Side-chain swaps in a nanobody against a stress-response A/B barrel protein

The target is a stress-response A/B barrel domain-containing protein from an unclassified member of the Parcubacteria group.

Target sequence: MIIHVALFKWRSEAAPATIEKLINDIRGLKNKIPQIVDIYVGENFSKWAKEYTHAVVVTTRSREDLDAYRAHSDHKPIADLCDSLEADSIGFDFES

Starting nanobody, numbered sequentially along the chain: EVQLVESGGGLVQAGGSLRLSCVASGIIIRNDVMAWYRQPPGNERDWVATINENLPVYADSVKGRFTVSRDNAKNTLYLQMNSLEPEDTATYYCWDYQNDIWGQGTLVTVSS

Modelled complex:
């Protein structure tokens, strides 16, 4: 199982409603991208996350399926928006 | 009915300039996250620029040459393209994220 993790700190100019829509659209990718085994998206409630406020966790069966997820036509505009709206992010991929 | 209509494309010599327009009808784009994408012939659609309120963000390939802006009175998004190169040849699309609406595109051809 491949575990793809992204942690986000958003730009202060990004409106809370825009971030809420983005987070919901990321959750909706489960229904559009068959390579997703599971997807978890949420706001941090821990004091240990520094300034990162949101996490996305995607699981796939293989690295090939993760690559297909990243390249998917429903994912690419979402990923571009994340890049445009983030002040910082951390990506972390591992096998479990 | 909600529509985005791009215009301003055409044939231009390398080193030239064009300004693209994206006119919105049926919605107010004033505070929307808006983006420009381009699709080179035979290739996938690539991100060009995003405008989020007053903050534009650009793809590395266009930084310093392209400028995105918005005229709220005209409900129009612009892309000023300077120092055009043959690699900028593509159909250019605007996108409104909040409404999930794409324009039909305007063709830009840059000849050497």
């Amino acid at each position: 199982m491949i575990i793809h993790v992204a942690l986000f700190k958003w730009r202060s100019e990004a409106a809370p409603a825009t971030i809420e829509k983005l987070i919901n659209d990321i959750r909706g990718l489960k229904n559009k991208i068959p390579q997703i085994v599971d997807i978890y998206v949420g706001e941090n409630f821990s004091k240990w996350a520094k300034e990162y406020t949101h996490a996305v966790v995607v699981t796939t069966r293989s690295r090939e399926d993760l690559d297909a997820y990243r390249a998917h036509s429903d994912h690419k505009p979402i990923a571009d928006l994340c890049d445009s709206l983030e002040a910082d992010s951390i990506g972390f991929d591992f096998e479990s | 009915e909600v529509q985005l209509v791009e215009s301003g494309g055409g044939l231009v010599q390398a080193g030239g300039s064009l300004r693209l327009s994206c006119v919105a009808s049926g919605i107010i784009i004033r505070n929307d996250v808006m983006a420009w994408y381009r699709q080179p012939p035979g290739n996938e659609r690539d991100w060009v620029a995003t405008i989020n309120e007053n903050l534009p963000v650009y793809a590395d390939s266009v930084k310093g040459r392209f400028t995105v802006s918005r005229d709220n009175a005209k409900n129009t998004l612009y892309l000023q393209m300077n120092s055009l190169e043959p690699e900028d040849t593509a159909t250019y699309y605007c996108w409104d994220y909040q409404n999930d609406i794409w324009g039909q595109g305007t063709l830009v051809t840059v000849s050497s």

All structures and binding outcomes here are computed predictions, not measurements.

Together, the nanobody swaps E53->S, L55->I and Y97->L greatly reduce predicted affinity. In the starting design, E53 grazes target E13 and A15, and L55 rests against target R11 and E13. Y97, in CDR3, lies against target K21, L22 and L81 and hydrogen-bonds to D25 and the L22 backbone. The variant cannot be placed reliably on the target. Losing so well connected a tyrosine is a plausible cause, though no swap is isolated.

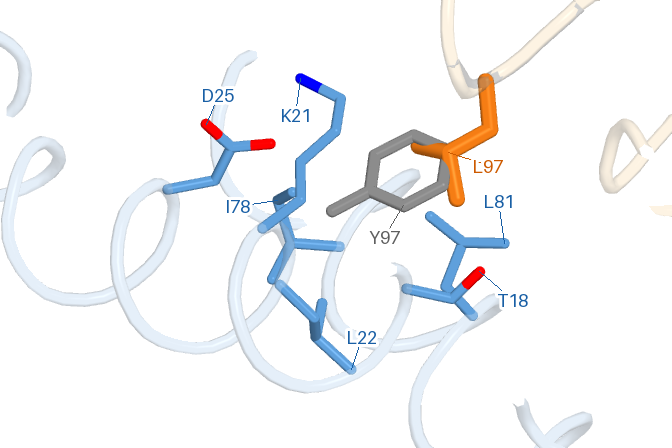
Y97->L overlaid on the earlier pose, with the old side chain gray, the new one orange, and target T18, K21, L22, D25, I78 and L81 blue. Dashes in these pictures mark polar contacts in a single prediction; only those that persist from model to model count as bonds in the text.

In the N31->G, N52->E and E53->G variant, modelled binding is stronger than in the starting design. In CDR2, N52 touched only target L85. The longer glutamate keeps that contact, reaches target A14, and hydrogen-bonds to T18 and the A15 backbone. Neither glycine makes a lasting contact, so E52 is the likeliest contributor, although the glycines may help the loops adjust. All three swaps carry forward.

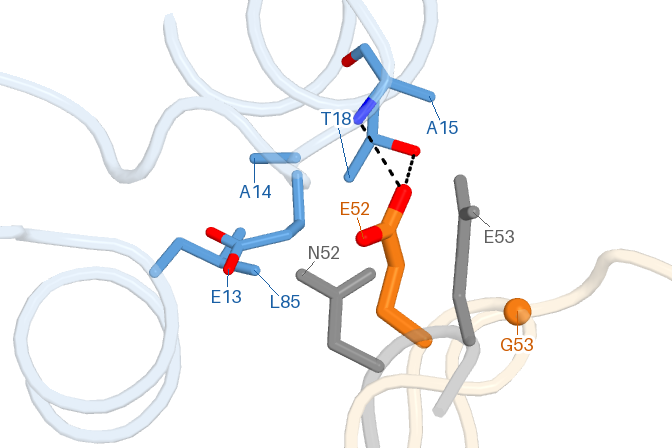
N52->E and E53->G beside target E13, A14, A15, T18 and L85.

After V33->I, L55->Y and Y97->F, predicted affinity is far lower than in the best design so far. V33, in CDR1, skimmed target T18 and L81, and L55 touched target R11. Both grow bulkier, while position 97 loses the hydroxyl that can bond to target D25. No dependable complex emerges to show which change matters.

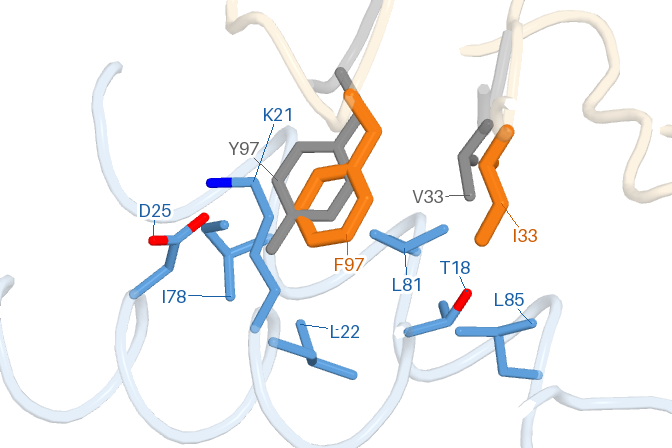
Y97->F and V33->I near target T18, K21, L22, D25 and L81.

According to the structural model, E52->D with Q98->N decreases binding. Aspartate retains the target A15 backbone bond and L85 contact but loses A14 and the bond to T18, presumably because it is shorter. N98 only brushes target K21, where Q98 sat against it. Binder V33 gains contact with target T18, apparently too little to compensate.

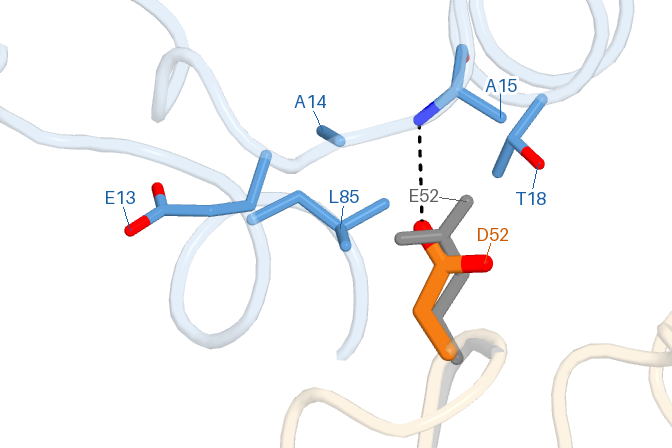
E52->D beside target A14, A15, T18 and L85.

The W95->Y and Y97->M swaps sharply reduce predicted affinity. W95 covered target P77 and L81, while Y97 spanned target K21, L22, D25, I78 and L81. The variant's placement is uncertain, but a smaller ring and a flexible chain may cover this largely nonpolar helical surface poorly.

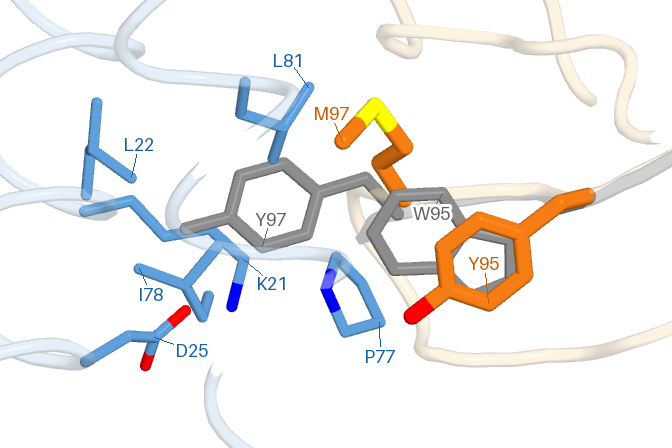
Y97->M and W95->Y overlaid on the earlier pose, near target L22, D25, P77 and L81.

With Y97->P alone, computed binding is much weaker than in the best design so far, and no credible bound arrangement appears. Proline offers neither an aromatic face for target L22, I78 and L81 nor a hydroxyl for D25. It also constrains the backbone, so it may distort CDR3.

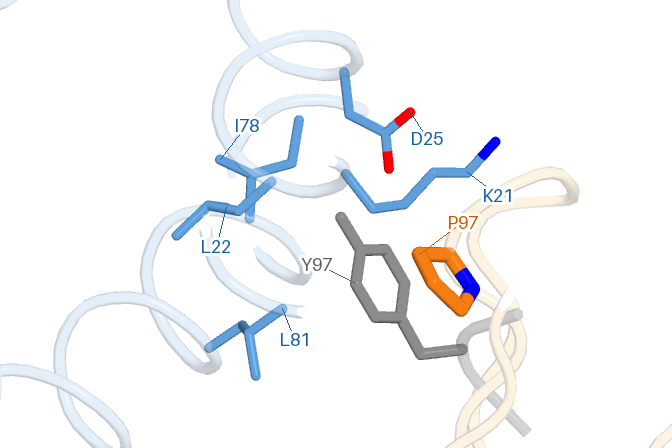
Y97->P beside target K21, L22, D25, I78 and L81.

After V57->Q and Y97->A, expected affinity is far lower. V57, in CDR2, lay against target S84, and glutamine is longer and more polar. Alanine probably leaves the tyrosine's space between the target helices empty. With no trustworthy structure, the two effects cannot be separated.

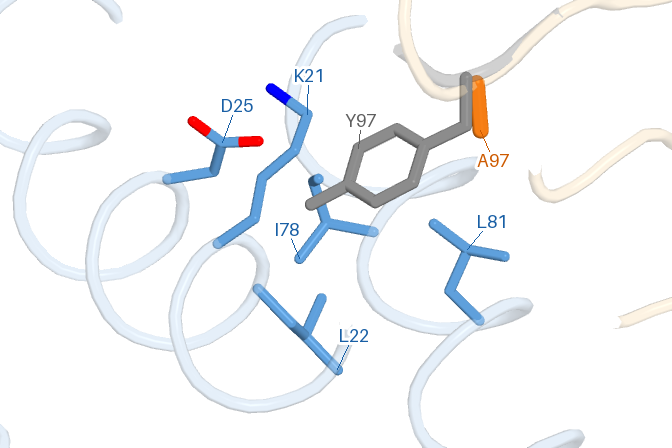
Y97->A overlaid on the earlier pose, near target K21, L22, D25, I78 and L81.

In the model, W95->V alone greatly decreases binding. Valine holds neither of tryptophan's contacts with target P77 and L81. The disturbance spreads: binder Y97 loses its packing against target K21 and L22, and binder E52 loses target L85. Binder D100 gains a salt bridge to target K21 but nears the like-charged D25, and binder V33 meets target T18. The broad tryptophan ring therefore seems to seat the whole nanobody.

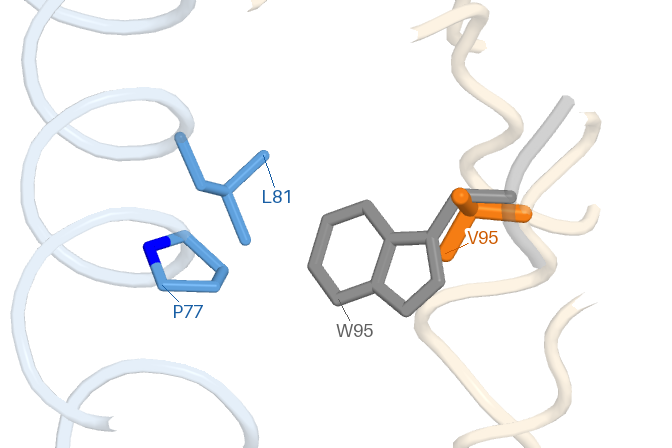
W95->V beside target P77 and L81.

The T50->V, L55->I and Y97->K swaps strongly reduce predicted affinity, leaving no reliable complex. Valine cannot make T50's hydrogen bond to target S84, and isoleucine reshapes the side chain facing target R11. Lysine might in principle pair with target D25, but it would also bring charge to the nonpolar L22, I78 and L81. Any of these could contribute.

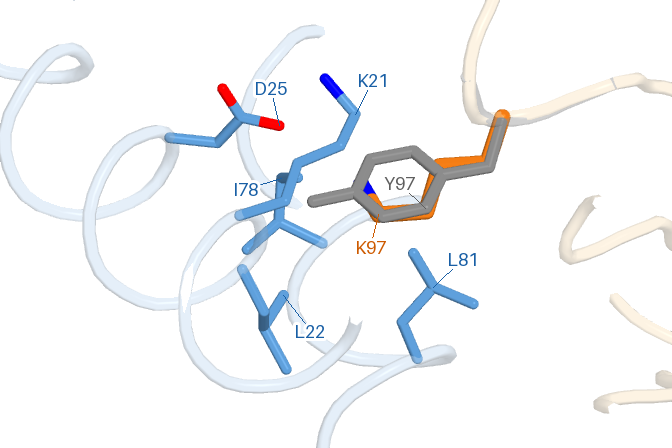
Y97->K overlaid on the earlier pose, near target K21, L22, D25, I78 and L81.

In the V33->K, E52->Y and V57->I variant, modelled binding is much weaker than in the best design so far. All three side chains grow, and the carboxylate that bonded to target A15 and T18 disappears. Crowding near target T18 or S84 is possible, but the new contacts cannot be established.

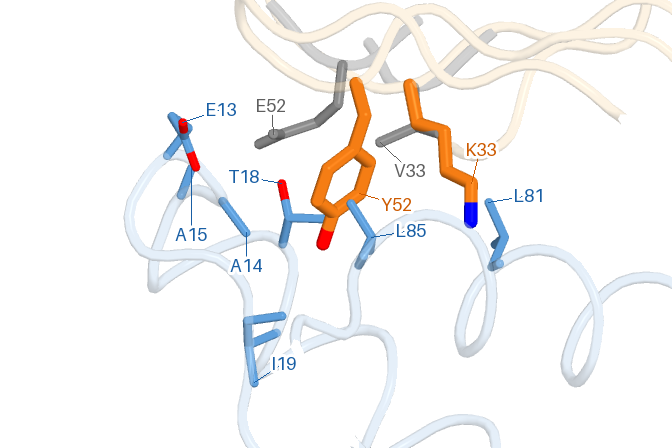
E52->Y and V33->K overlaid on the earlier pose, near target A15, T18, L81 and L85.

After V33->T and Q98->N, predicted affinity is higher, and both swaps are kept. Threonine skims target T18 and L81 just as valine did, while asparagine loosens the contact with target K21. A small polar residue may suit the neighbourhood of target T18, but the contacts do not explain the gain.

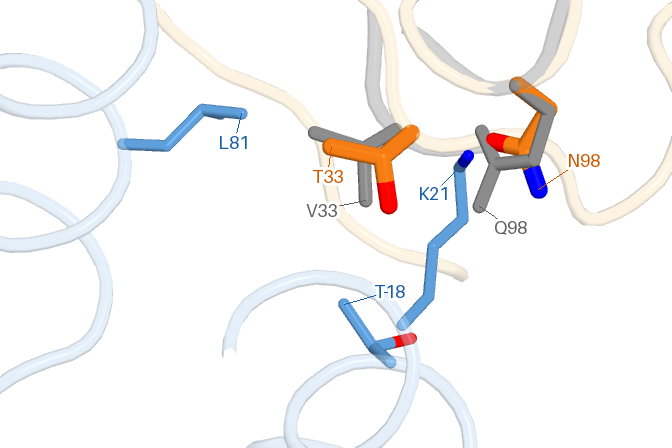
V33->T and Q98->N beside target T18, K21 and L81.

According to the model, T50->S with L55->G decreases binding substantially. In the best design so far, T50 leans on target S84 and L55 on target E13. Trimming both plausibly removes support from CDR2, although the variant's position is too uncertain to confirm this.

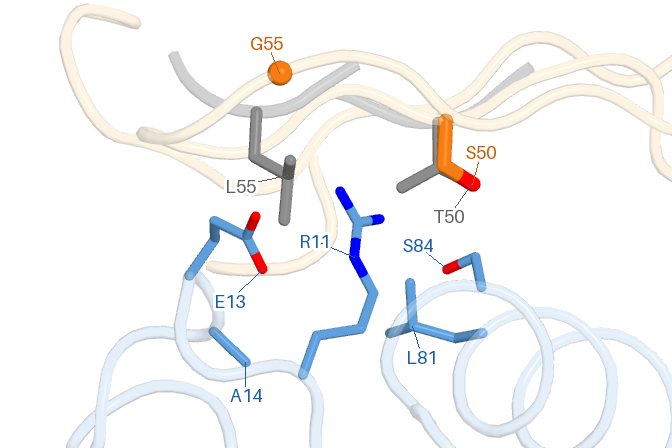
T50->S and L55->G near target R11, E13 and S84.

The V57->Q and W95->L swaps greatly reduce expected affinity, and no convincing complex forms. The original residues touched target S84 and target P77 and L81, respectively. Leucine is nonpolar but lacks tryptophan's flat face, so the loss is consistent with W95->V, though glutamine may share responsibility.

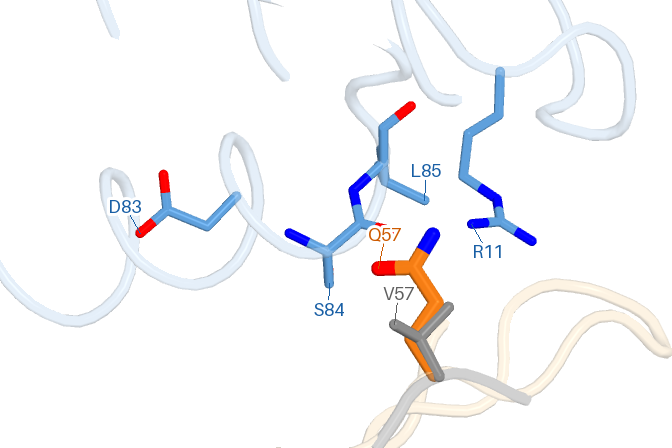
V57->Q overlaid on the earlier pose, near target R11, D83, S84 and L85.

In the T33->H and L55->H variant, computed binding is far weaker than in the best design so far. H33 presses against target T18, L81 and L85, where threonine made only glancing contact. H55 keeps target E13 and hydrogen-bonds to R11, and binder Y97 gains target T18. These added contacts do not explain the loss; burying bulky, polar histidines may cost more than it returns.

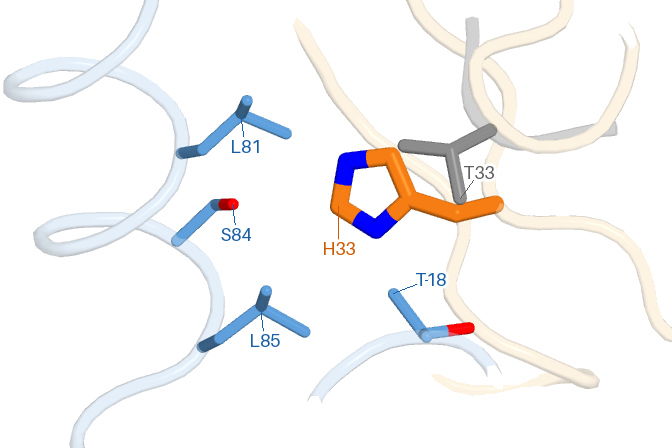
T33->H beside target T18, L81, S84 and L85.

After E52->V and Y97->F, predicted affinity is about the same, and neither swap is kept. Valine trades glutamate's hydrogen bonds for packing across target E13, A14, S84 and L85. Phenylalanine loses target D25 and I78, retains K21, L22 and L81, and adds T18 and a backbone hydrogen bond to K21. Binder N98 now bonds to target T18, while binder V57 leaves target S84. The tyrosine hydroxyl thus appears dispensable when other contacts compensate.

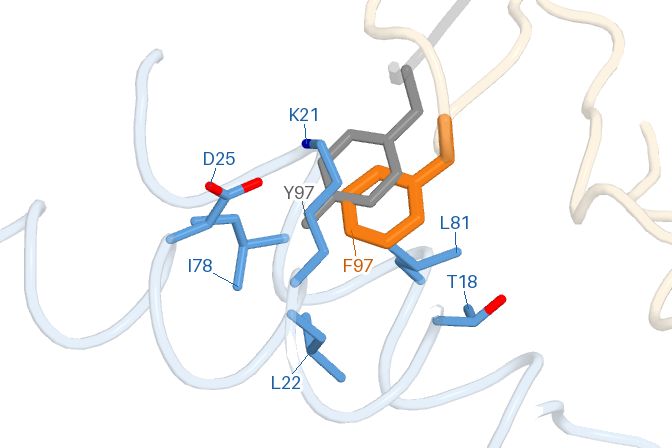
Y97->F beside target T18, K21, L22, D25, I78 and L81.

In the model, E52->Q with Y97->F greatly decreases binding. F97 makes the same contacts as in the previous variant, which points to position 52 for the difference. Glutamine touches only target L85, offering neither glutamate's hydrogen bonds nor valine's wider packing. Binder W95 also loses target L81, although binder T33 gains packing and a hydrogen bond with target T18.

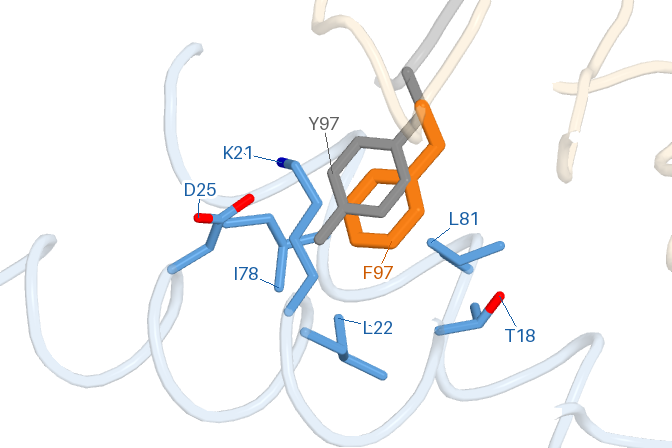
Y97->F among target T18, K21, L22, D25, I78 and L81.

The P56->L swap enhances predicted affinity and carries forward. Neither residue at this CDR2 position has a persistent contact with the target, so the contacts give no explanation. Removing proline's backbone constraint may let neighbouring binder residues settle more comfortably.

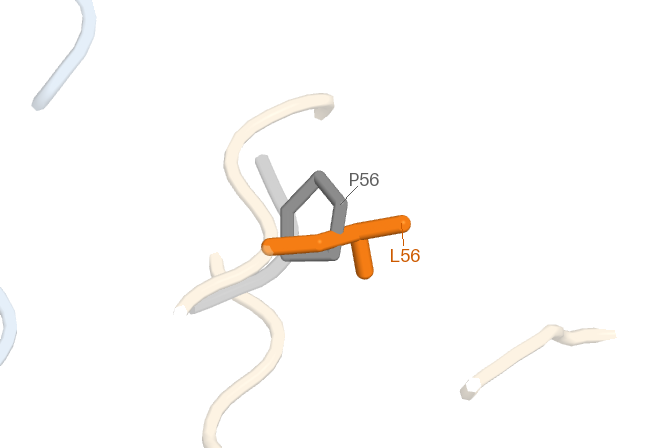
P56->L, with no target residue close enough to draw.

In the L55->W variant, modelled binding is weaker than in the best design so far. Tryptophan keeps leucine's contact with target R11 and adds E13, but binder E52 loses target A14. The larger ring may nudge CDR2 out of its preferred position.

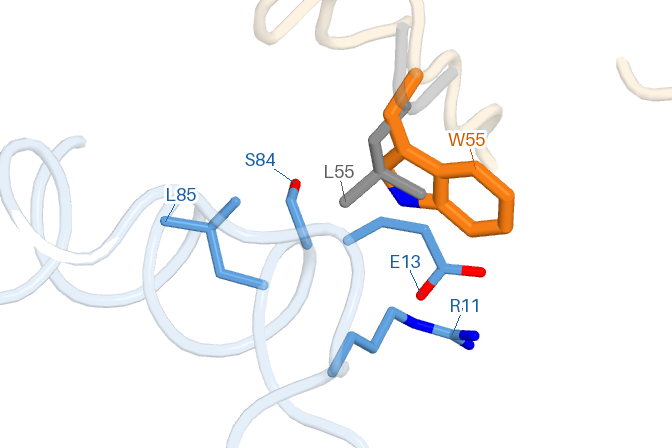
L55->W beside target R11, E13, S84 and L85.

The best design overall carries N31->G, V33->T, N52->E, E53->G, P56->L and Q98->N. It is predicted to bind far better than the starting nanobody, with a confidently modelled interface.

Final sequence: EVQLVESGGGLVQAGGSLRLSCVASGIIIRGDTMAWYRQPPGNERDWVATIEGNLLVYADSVKGRFTVSRDNAKNTLYLQMNSLEPEDTATYYCWDYNNDIWGQGTLVTVSS

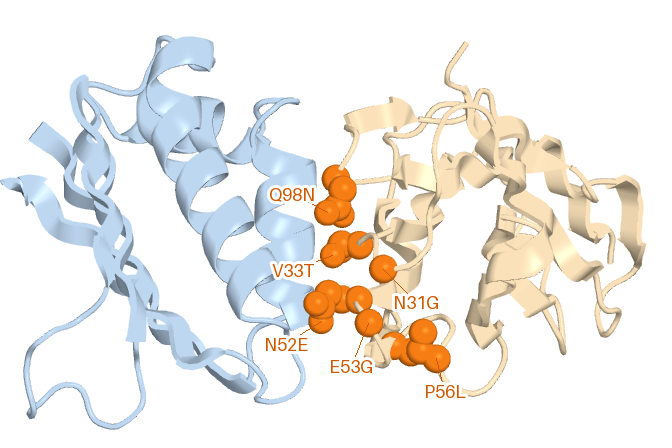
The whole final complex, with the target pale blue, the nanobody pale orange, and side chains that differ from the start as orange spheres.

Against this target, the predictions favor aromatic anchors in CDR3: W95 over target P77 and L81, and Y97 against target K21, L22, I78 and L81 with a hydrogen bond to D25. Every variant that removes aromatic character from either position fares far worse, and phenylalanine at 97 breaks even only alongside V52. In CDR2, they favor glutamate at 52, long enough to bond to both target T18 and the A15 backbone. Binder T50 and V57 meet target S84, and a medium-sized leucine at 55 meets target R11. The unvaried framework adds Y37 and W47 against target D80, and W102 against target P77.

The predictions also favor leucine over proline at binder position 56 and, as groups, T33 with N98 and G31 and G53 with E52. They discourage shrinking W95 or putting tryptophan at 55 and, less certainly because other swaps came too, larger residues at 33 or aspartate, glutamine or tyrosine at 52. Extra contacts alone do not ensure better predicted binding.